Scientist: The target is the bacterial anti-ECF sigma factor ChrR: MTEIVWKRLEDVTPQYVTEGISVCLLWQGKSNSQAMVVEIAPGAKWNGIDSHDDNSEEIFVISGIFNDGLRDYPAGTFIHHPIGSSHIPQSMTGCKLFIFYPAKLSK

The starting antibody Fv, numbered sequentially along each chain, is: VH: QVQLVESGGGVVRPGRSLRLSCAASGFTFSDYDMNWVRQAPGKGLEWVAYIFAGGSTTYYRDSVKGRFTISRDDSKNTLYLQMNSLRTEDTAVYYCARMYGGGTLKEWYLSYVDVWGLGTTVTVSS VL: DIVMTQSPLSLSVTPGEPASISCRSSQSSDNGNIFIYVDWYLQKPGHSPQLLIYLDSKRYSGVPDRFSGSGSGTEYTLKISRVEAEDVGVYYCMQSFNFRPTFGQGTKLEIK

Computed backbone of the complex, before any changes:
Amino acid sequence: MTEIVWKRLEDVTPQYVTEGISVCLLWQGKSNSQAMVVEIAPGAKWNGIDSHDDNSEEIFVISGIFNDGLRDYPAGTFIHHPIGSSHIPQSMTGCKLFIFYPAKLSK
Amino acid sequence: QVQLVESGGGVVRPGRSLRLSCAASGFTFSDYDMNWVRQAPGKGLEWVAYIFAGGSTTYYRDSVKGRFTISRDDSKNTLYLQMNSLRTEDTAVYYCARMYGGGTLKEWYLSYVDVWGLGTTVTVSS
Amino acid sequence: DIVMTQSPLSLSVTPGEPASISCRSSQSSDNGNIFIYVDWYLQKPGHSPQLLIYLDSKRYSGVPDRFSGSGSGTEYTLKISRVEAEDVGVYYCMQSFNFRPTFGQGTKLEIK
Repeated sequence: MTEIVWKRLEDVTPQYVTEGISVCLLWQGKSNSQAMVVEIAPGAKWNGIDSHDDNSEEIFVISGIFNDGLRDYPAGTFIHHPIGSSHIPQSMTGCKLFIFYPAKLSK
Repeated sequence: QVQLVESGGGVVRPGRSLRLSCAASGFTFSDYDMNWVRQAPGKGLEWVAYIFAGGSTTYYRDSVKGRFTISRDDSKNTLYLQMNSLRTEDTAVYYCARMYGGGTLKEWYLSYVDVWGLGTTVTVSS
Repeated sequence: DIVMTQSPLSLSVTPGEPASISCRSSQSSDNGNIFIYVDWYLQKPGHSPQLLIYLDSKRYSGVPDRFSGSGSGTEYTLKISRVEAEDVGVYYCMQSFNFRPTFGQGTKLEIK
């Protein structure tokens, strides 16, 4: 039986993954699925290319303006990045994102 | 093939300075976070300094903060450690270490040393 | 900083017999406040360290399947199912939460 998992963001210690970008893991599911909050500091940019080889990426912009290397997305925007896509996450203003990686198929 | 080769070690008196270099080859150096790790004679491994890919953010163990400076020159594929005000307790073999650079946000948790250099010996003695 | 404590610090093993090395972290990933993975390195006599296990349990490329890792919370274990002469050296656990790596003290493995 699967239990309800809940977590307050303020109780999660951010884990920095590169200069100016941090992850707060909220939930780790089966088949490599994850739910997290990502914070991008003003002017921070992912180093290299962020690829989605195994999972799609579902993004909701909580605050600020997110840029994926293609366009700006203001707060309240939902973005679906399909499997096989790649992007350069960044933000001139800083932003906070909810990101969900659905379970990958066939693995 | 991926290689890290350190140089610049030697014997010096306390209070003096040395600059270590680490020549990288076989990979895109600018994509990787880098470390210096040291090992005193007969002792275990001890992390010294960390530098992000891109070179703007650094971290140091407390005992070297203010004395050591980690830096990188991506155009020369070289990592540096400037060691000032050397003390006898800084005597060690110094290793250049590459962090895994797996590169995706989903894999934020991948953070381990996947390549070690050969080491260069620093001896600080009166 | 997160302190990694290894035990035993020295281990003498007859060839073909199993060995087990423990590593304890000073902070737990079980409460959800931090997320720790443990990596294991072998430093053979006269050599640089080499990666054996990452992400608690994943074998690095070229590492024999007699090496296995496990653990969660504060307790992590490296096991060697059948020790061979080439396994002699010092084993270190490591974690790198927020870009401040810390190593255990090391466990010296010798052949009896």

Colleague: The structures and binding effects here may be plausible, but all are computed rather than measured.

Scientist: What does H:W108→M, in the heavy chain's CDR-H3, do?

Colleague: It is expected to hurt. The tryptophan lies against target Q15, V17, V23, L25 and M36 and hydrogen-bonds to Q34. Methionine keeps only Q15 and V23, and the light chain's L:N33 loses its hydrogen bonds to target T13. A thin, flexible side chain probably cannot replace a broad ring on this largely hydrophobic patch.

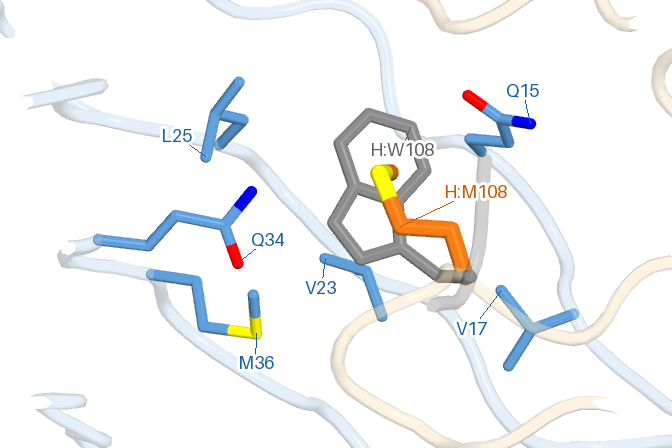
H:W108→M is shown with the old side chain in gray, the new one in orange, and target Q15, V17, V23, L25, Q34 and M36 in blue. The close-ups each come from a single predicted structure, whose polar contacts are dashed; the text goes by what most predictions agree on, which may be fewer bonds.

Scientist: And H:L105→V, in the same loop?

Colleague: That mutation is also expected to hurt. Leucine rests against target V38 and W46, with its backbone hydrogen-bonded to D50. Valine keeps that bond and touches W46 and D50, but loses V38. Being a carbon shorter, it seems to lack the reach.

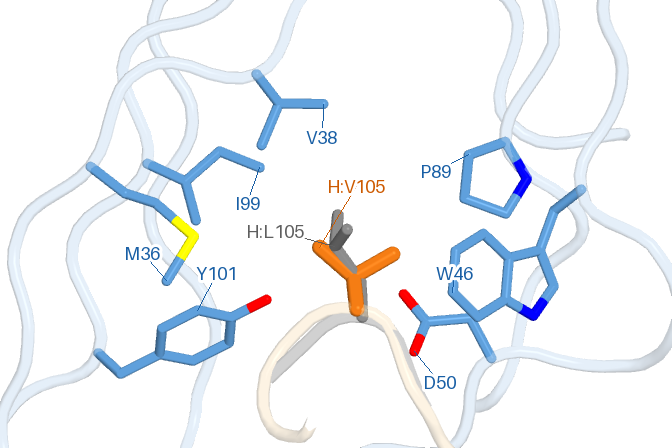
H:L105→V is shown with target V38, W46, D50 and their neighbors.

Scientist: What about H:L105→Y?

Colleague: Tyrosine is expected to hurt badly. The design has no reliable predicted binding arrangement, so I cannot say what replaces leucine's contacts. The space beside target V38 and W46 may not accept a bulky ring with a polar tip.

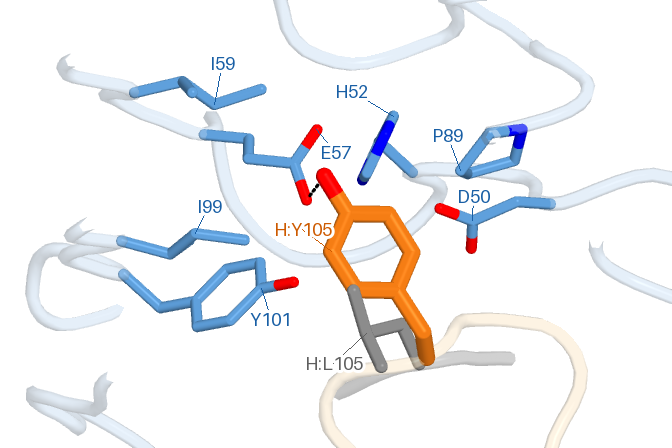
H:L105→Y appears among target residues including D50, H52, E57 and Y101.

Scientist: In CDR-L1, how does L:N33→S fare?

Colleague: It is expected to make little difference, so the starting design remains the incumbent. Asparagine hydrogen-bonds to target T13 through its backbone, whereas the smaller serine only grazes D11, V12 and T13. Those bonds therefore appear dispensable.

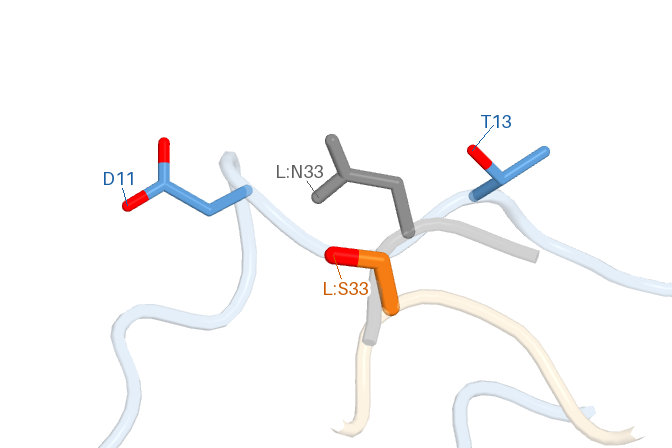
L:N33→S is drawn beside target D11 and T13.

Scientist: Back in CDR-H3, what happens with H:W108→Y?

Colleague: The swap is expected to hurt. Tyrosine still covers target Q15, V17, V23 and M36, but gives up L25 and the hydrogen bond to Q34. H:K106 makes new side-chain bonds to target N32 and Q34, while losing its backbone bond to Q34. Aromatic character alone seems insufficient, perhaps because tryptophan combines a larger face with a well-placed hydrogen-bond donor.

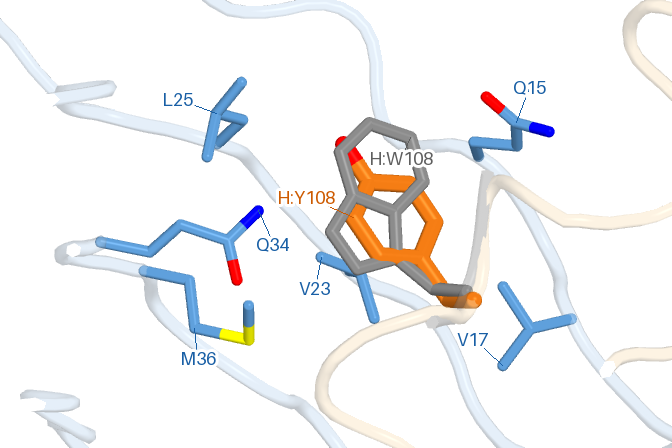
Target Q15, V17, V23, L25, Q34 and M36 are shown around H:W108→Y.

Scientist: How about H:L105→I?

Colleague: Predicted binding stays about level, and the incumbent keeps its leucine. Isoleucine retains target W46 and the backbone bond to D50. Like valine, it loses V38 and leans on D50, but it also reaches P89. That suggests an aliphatic side chain of leucine's size can fill this space in more than one way.

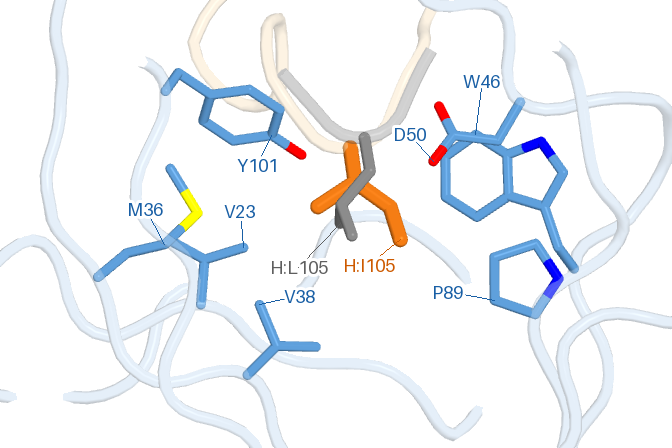
H:L105→I is shown with target residues including V38, W46, D50 and P89.

Scientist: And H:L105→P?

Colleague: This is expected to hurt severely, and no dependable model of the complex emerges. Proline restricts the backbone and lacks an amide hydrogen, so it might distort the loop or prevent the backbone bond that leucine makes to target D50.

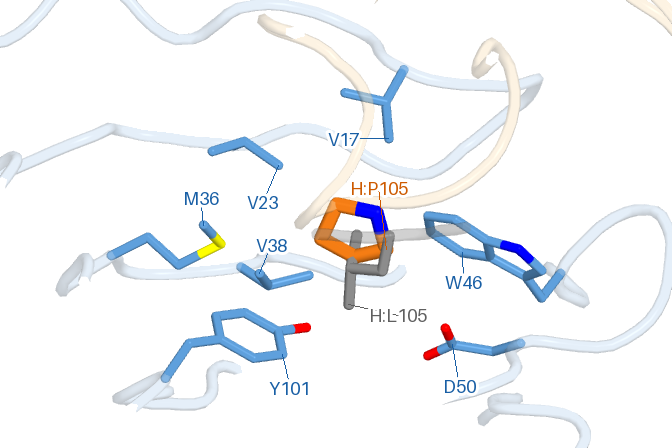
H:L105→P appears with target M36, V38, W46, D50 and nearby residues.

Scientist: Further along CDR-H3, what does H:Y109→F do?

Colleague: Removing that hydroxyl is expected to hurt. Tyrosine and phenylalanine both merely brush target Q34, so the contacts do not explain the result.

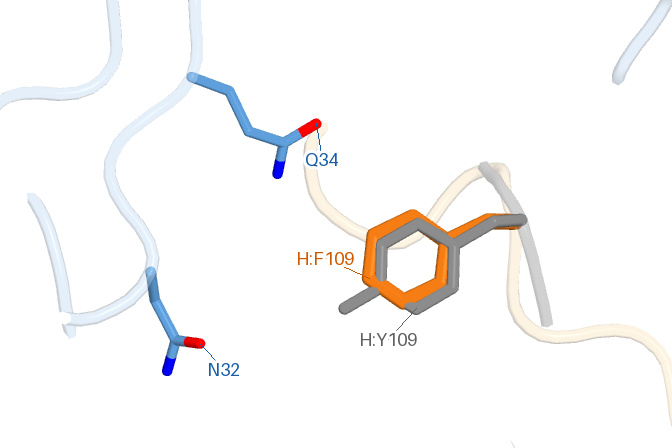
H:Y109→F is drawn near target N32 and Q34.

Scientist: What about L:N98→L, in CDR-L3?

Colleague: Leucine is expected to hurt here. The asparagine side chain hydrogen-bonds to the target backbone at P14 and Y16. Leucine is similar in size but cannot make those bonds, and settles against Q15 instead. L:N33 also loses its bonds to target T13, and H:W108 its contact with target M36. This stretch of target backbone probably needs a polar partner.

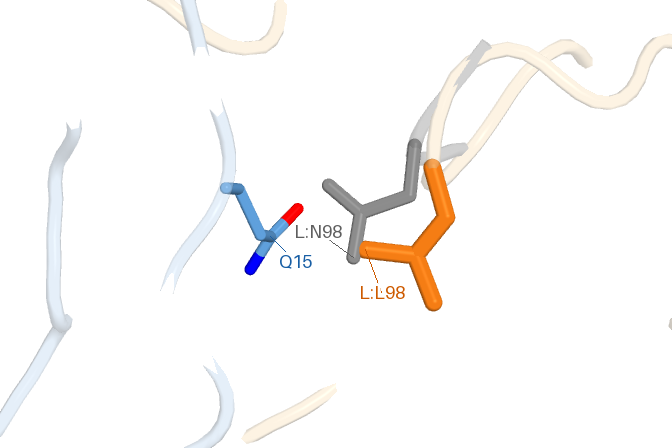
L:N98→L is shown beside target Q15, with the old binder overlaid on the new pose.

Scientist: How does H:K106→E, in CDR-H3, turn out?

Colleague: The charge reversal is expected to help, and this design becomes the incumbent. Lysine lies along target N32, N55 and Y101, bonding to the backbone of N32 and, through its own backbone, to Q34. Glutamate leaves N32 but keeps the rest, adding a side-chain hydrogen bond to N55 and a backbone one to Y101. Elsewhere, the backbone of H:A53 gains a bond to target N47.

The new bonds or the removal of positive charge could be responsible. Either way, the predicted gain comes despite glutamate sitting near the target's similarly charged D54.

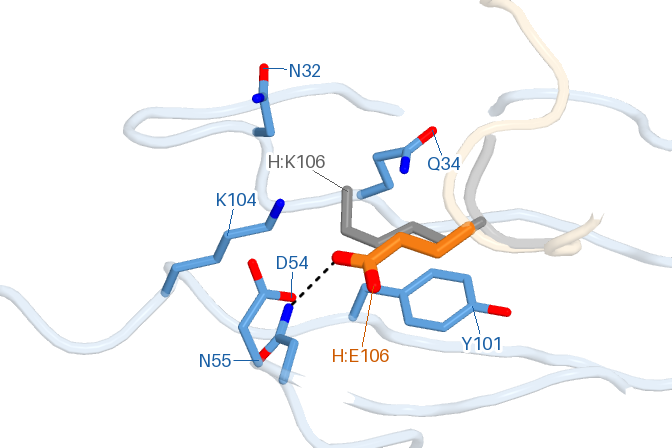
H:K106→E is shown with target N32, Q34, D54, N55, Y101 and K104.

Scientist: With that glutamate in place, what does H:L105→H do?

Colleague: It is expected to hurt greatly. The binder can no longer be placed on the target with confidence, so its new contacts are unknown. As with tyrosine, a rigid, polar ring seems a poor substitute for leucine against target V38 and W46.

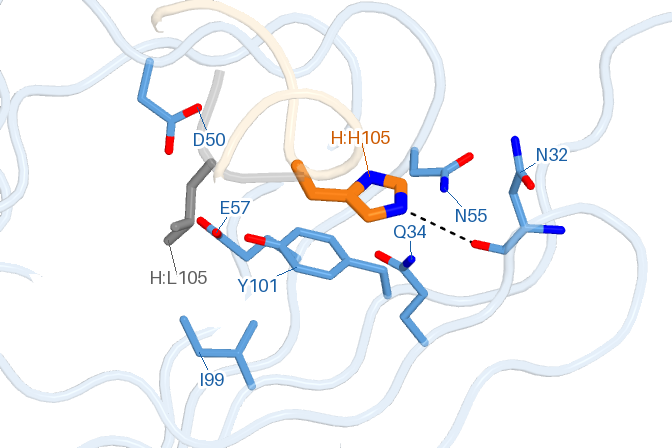
H:L105→H appears among target residues including D50, N55, E57 and Y101.

Scientist: And H:W108→M on this incumbent?

Colleague: Here it is expected to hurt a great deal. Methionine keeps tryptophan's contacts with target V17, V23, L25 and M36, and meets Q15 through a backbone bond instead of packing. The bond to Q34 disappears, as does the one from H:A53 to target N47. Touching the same hydrophobic residues is apparently not enough. Both methionine and tyrosine lose this position's Q34 bond, though the contacts do not fully explain the larger penalty here.

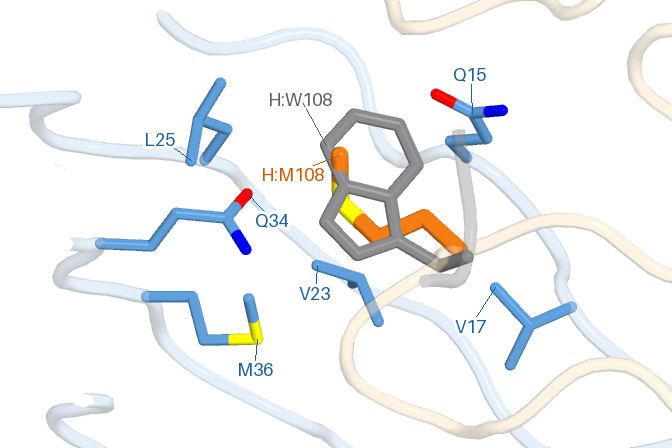
H:W108→M is drawn with target Q15, V17, V23, L25, Q34 and M36.

Scientist: What comes of H:E106→Y?

Colleague: It is expected neither to help nor to hurt appreciably, so glutamate stays. Tyrosine lacks glutamate's hydrogen bonds to target N55 and Y101, but still lies against both, keeps the backbone bond to Q34, and touches and bonds to N32. Those contacts resemble lysine's, yet the design matches the glutamate version. So glutamate's particular bonds seem optional, and shedding the positive charge, perhaps because target K104 is nearby, may matter more.

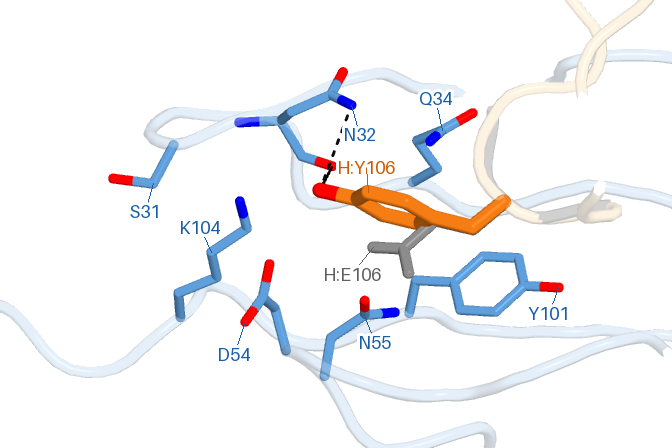
H:E106→Y is shown with target residues including N32, Q34, N55, Y101 and K104.

Scientist: In CDR-L3, what about L:F99→M?

Colleague: Methionine is expected to help, making this design the incumbent. Phenylalanine contacts target Y16 and V17, while methionine keeps only Y16. In CDR-L1, L:G32 gains a backbone bond to target K7, and L:N33 now rests on target D11. Meanwhile, target T13 loses a bond from L:N33 and its contact with L:I34, and the bond from H:A53 to target N47 goes. A flexible side chain may let the light-chain loops settle differently, but these mixed changes give no clear cause.

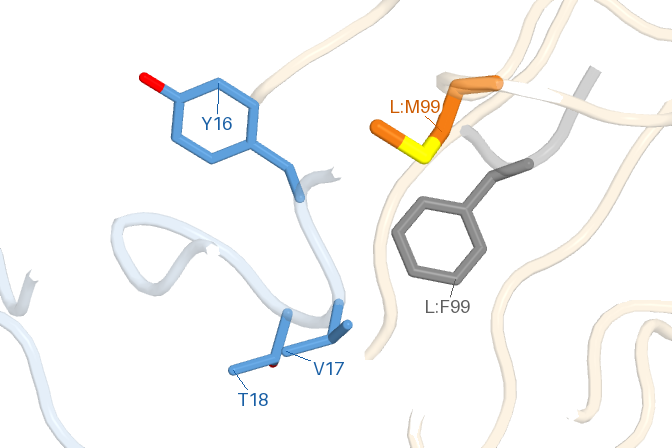
L:F99→M is drawn beside target Y16, V17 and T18.

Scientist: Which design is best overall?

Colleague: The one carrying H:K106→E/L:F99→M. It is predicted to bind far better than the start, with moderate confidence in the modelled interface. Its sequence is: VH: QVQLVESGGGVVRPGRSLRLSCAASGFTFSDYDMNWVRQAPGKGLEWVAYIFAGGSTTYYRDSVKGRFTISRDDSKNTLYLQMNSLRTEDTAVYYCARMYGGGTLEEWYLSYVDVWGLGTTVTVSS VL: DIVMTQSPLSLSVTPGEPASISCRSSQSSDNGNIFIYVDWYLQKPGHSPQLLIYLDSKRYSGVPDRFSGSGSGTEYTLKISRVEAEDVGVYYCMQSFNMRPTFGQGTKLEIK

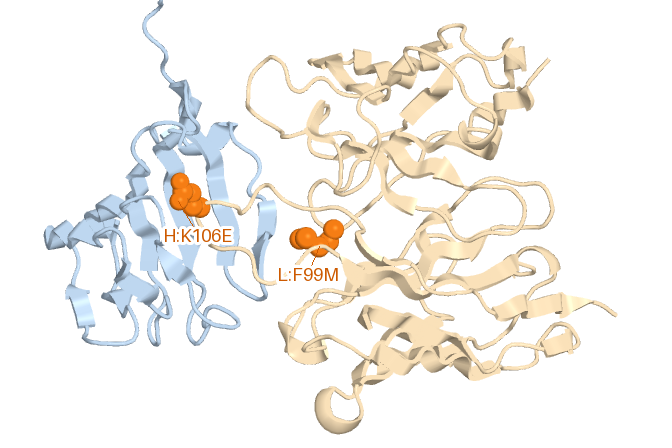
The whole final complex is shown with the target in pale blue, the binder in pale orange, and the H:K106→E/L:F99→M side chains as orange spheres.

Scientist: So what does this target want from a binder?

Colleague: The predictions favor an interface anchored by CDR-H3. H:W108 supplies a broad ring over target V17, V23, L25 and M36, plus a hydrogen bond to Q34. H:105 suits leucine or isoleucine against target W46, with its backbone bonded to D50. At H:106, beside target N55 and Y101, glutamate or tyrosine is preferred to lysine.

In CDR-L3, they favor the polar L:N98 facing the target backbone, and methionine over phenylalanine at L:99. In CDR-H2, H:F52, H:S56 and H:T57 meet target E19 in both the starting and final designs, but their preferences are untested, while L:33 tolerates serine.

The predictions argue most strongly against tyrosine, histidine or proline at H:105 and methionine at H:108. They also disfavor valine at H:105, tyrosine at H:108, phenylalanine at H:109 and leucine at L:98.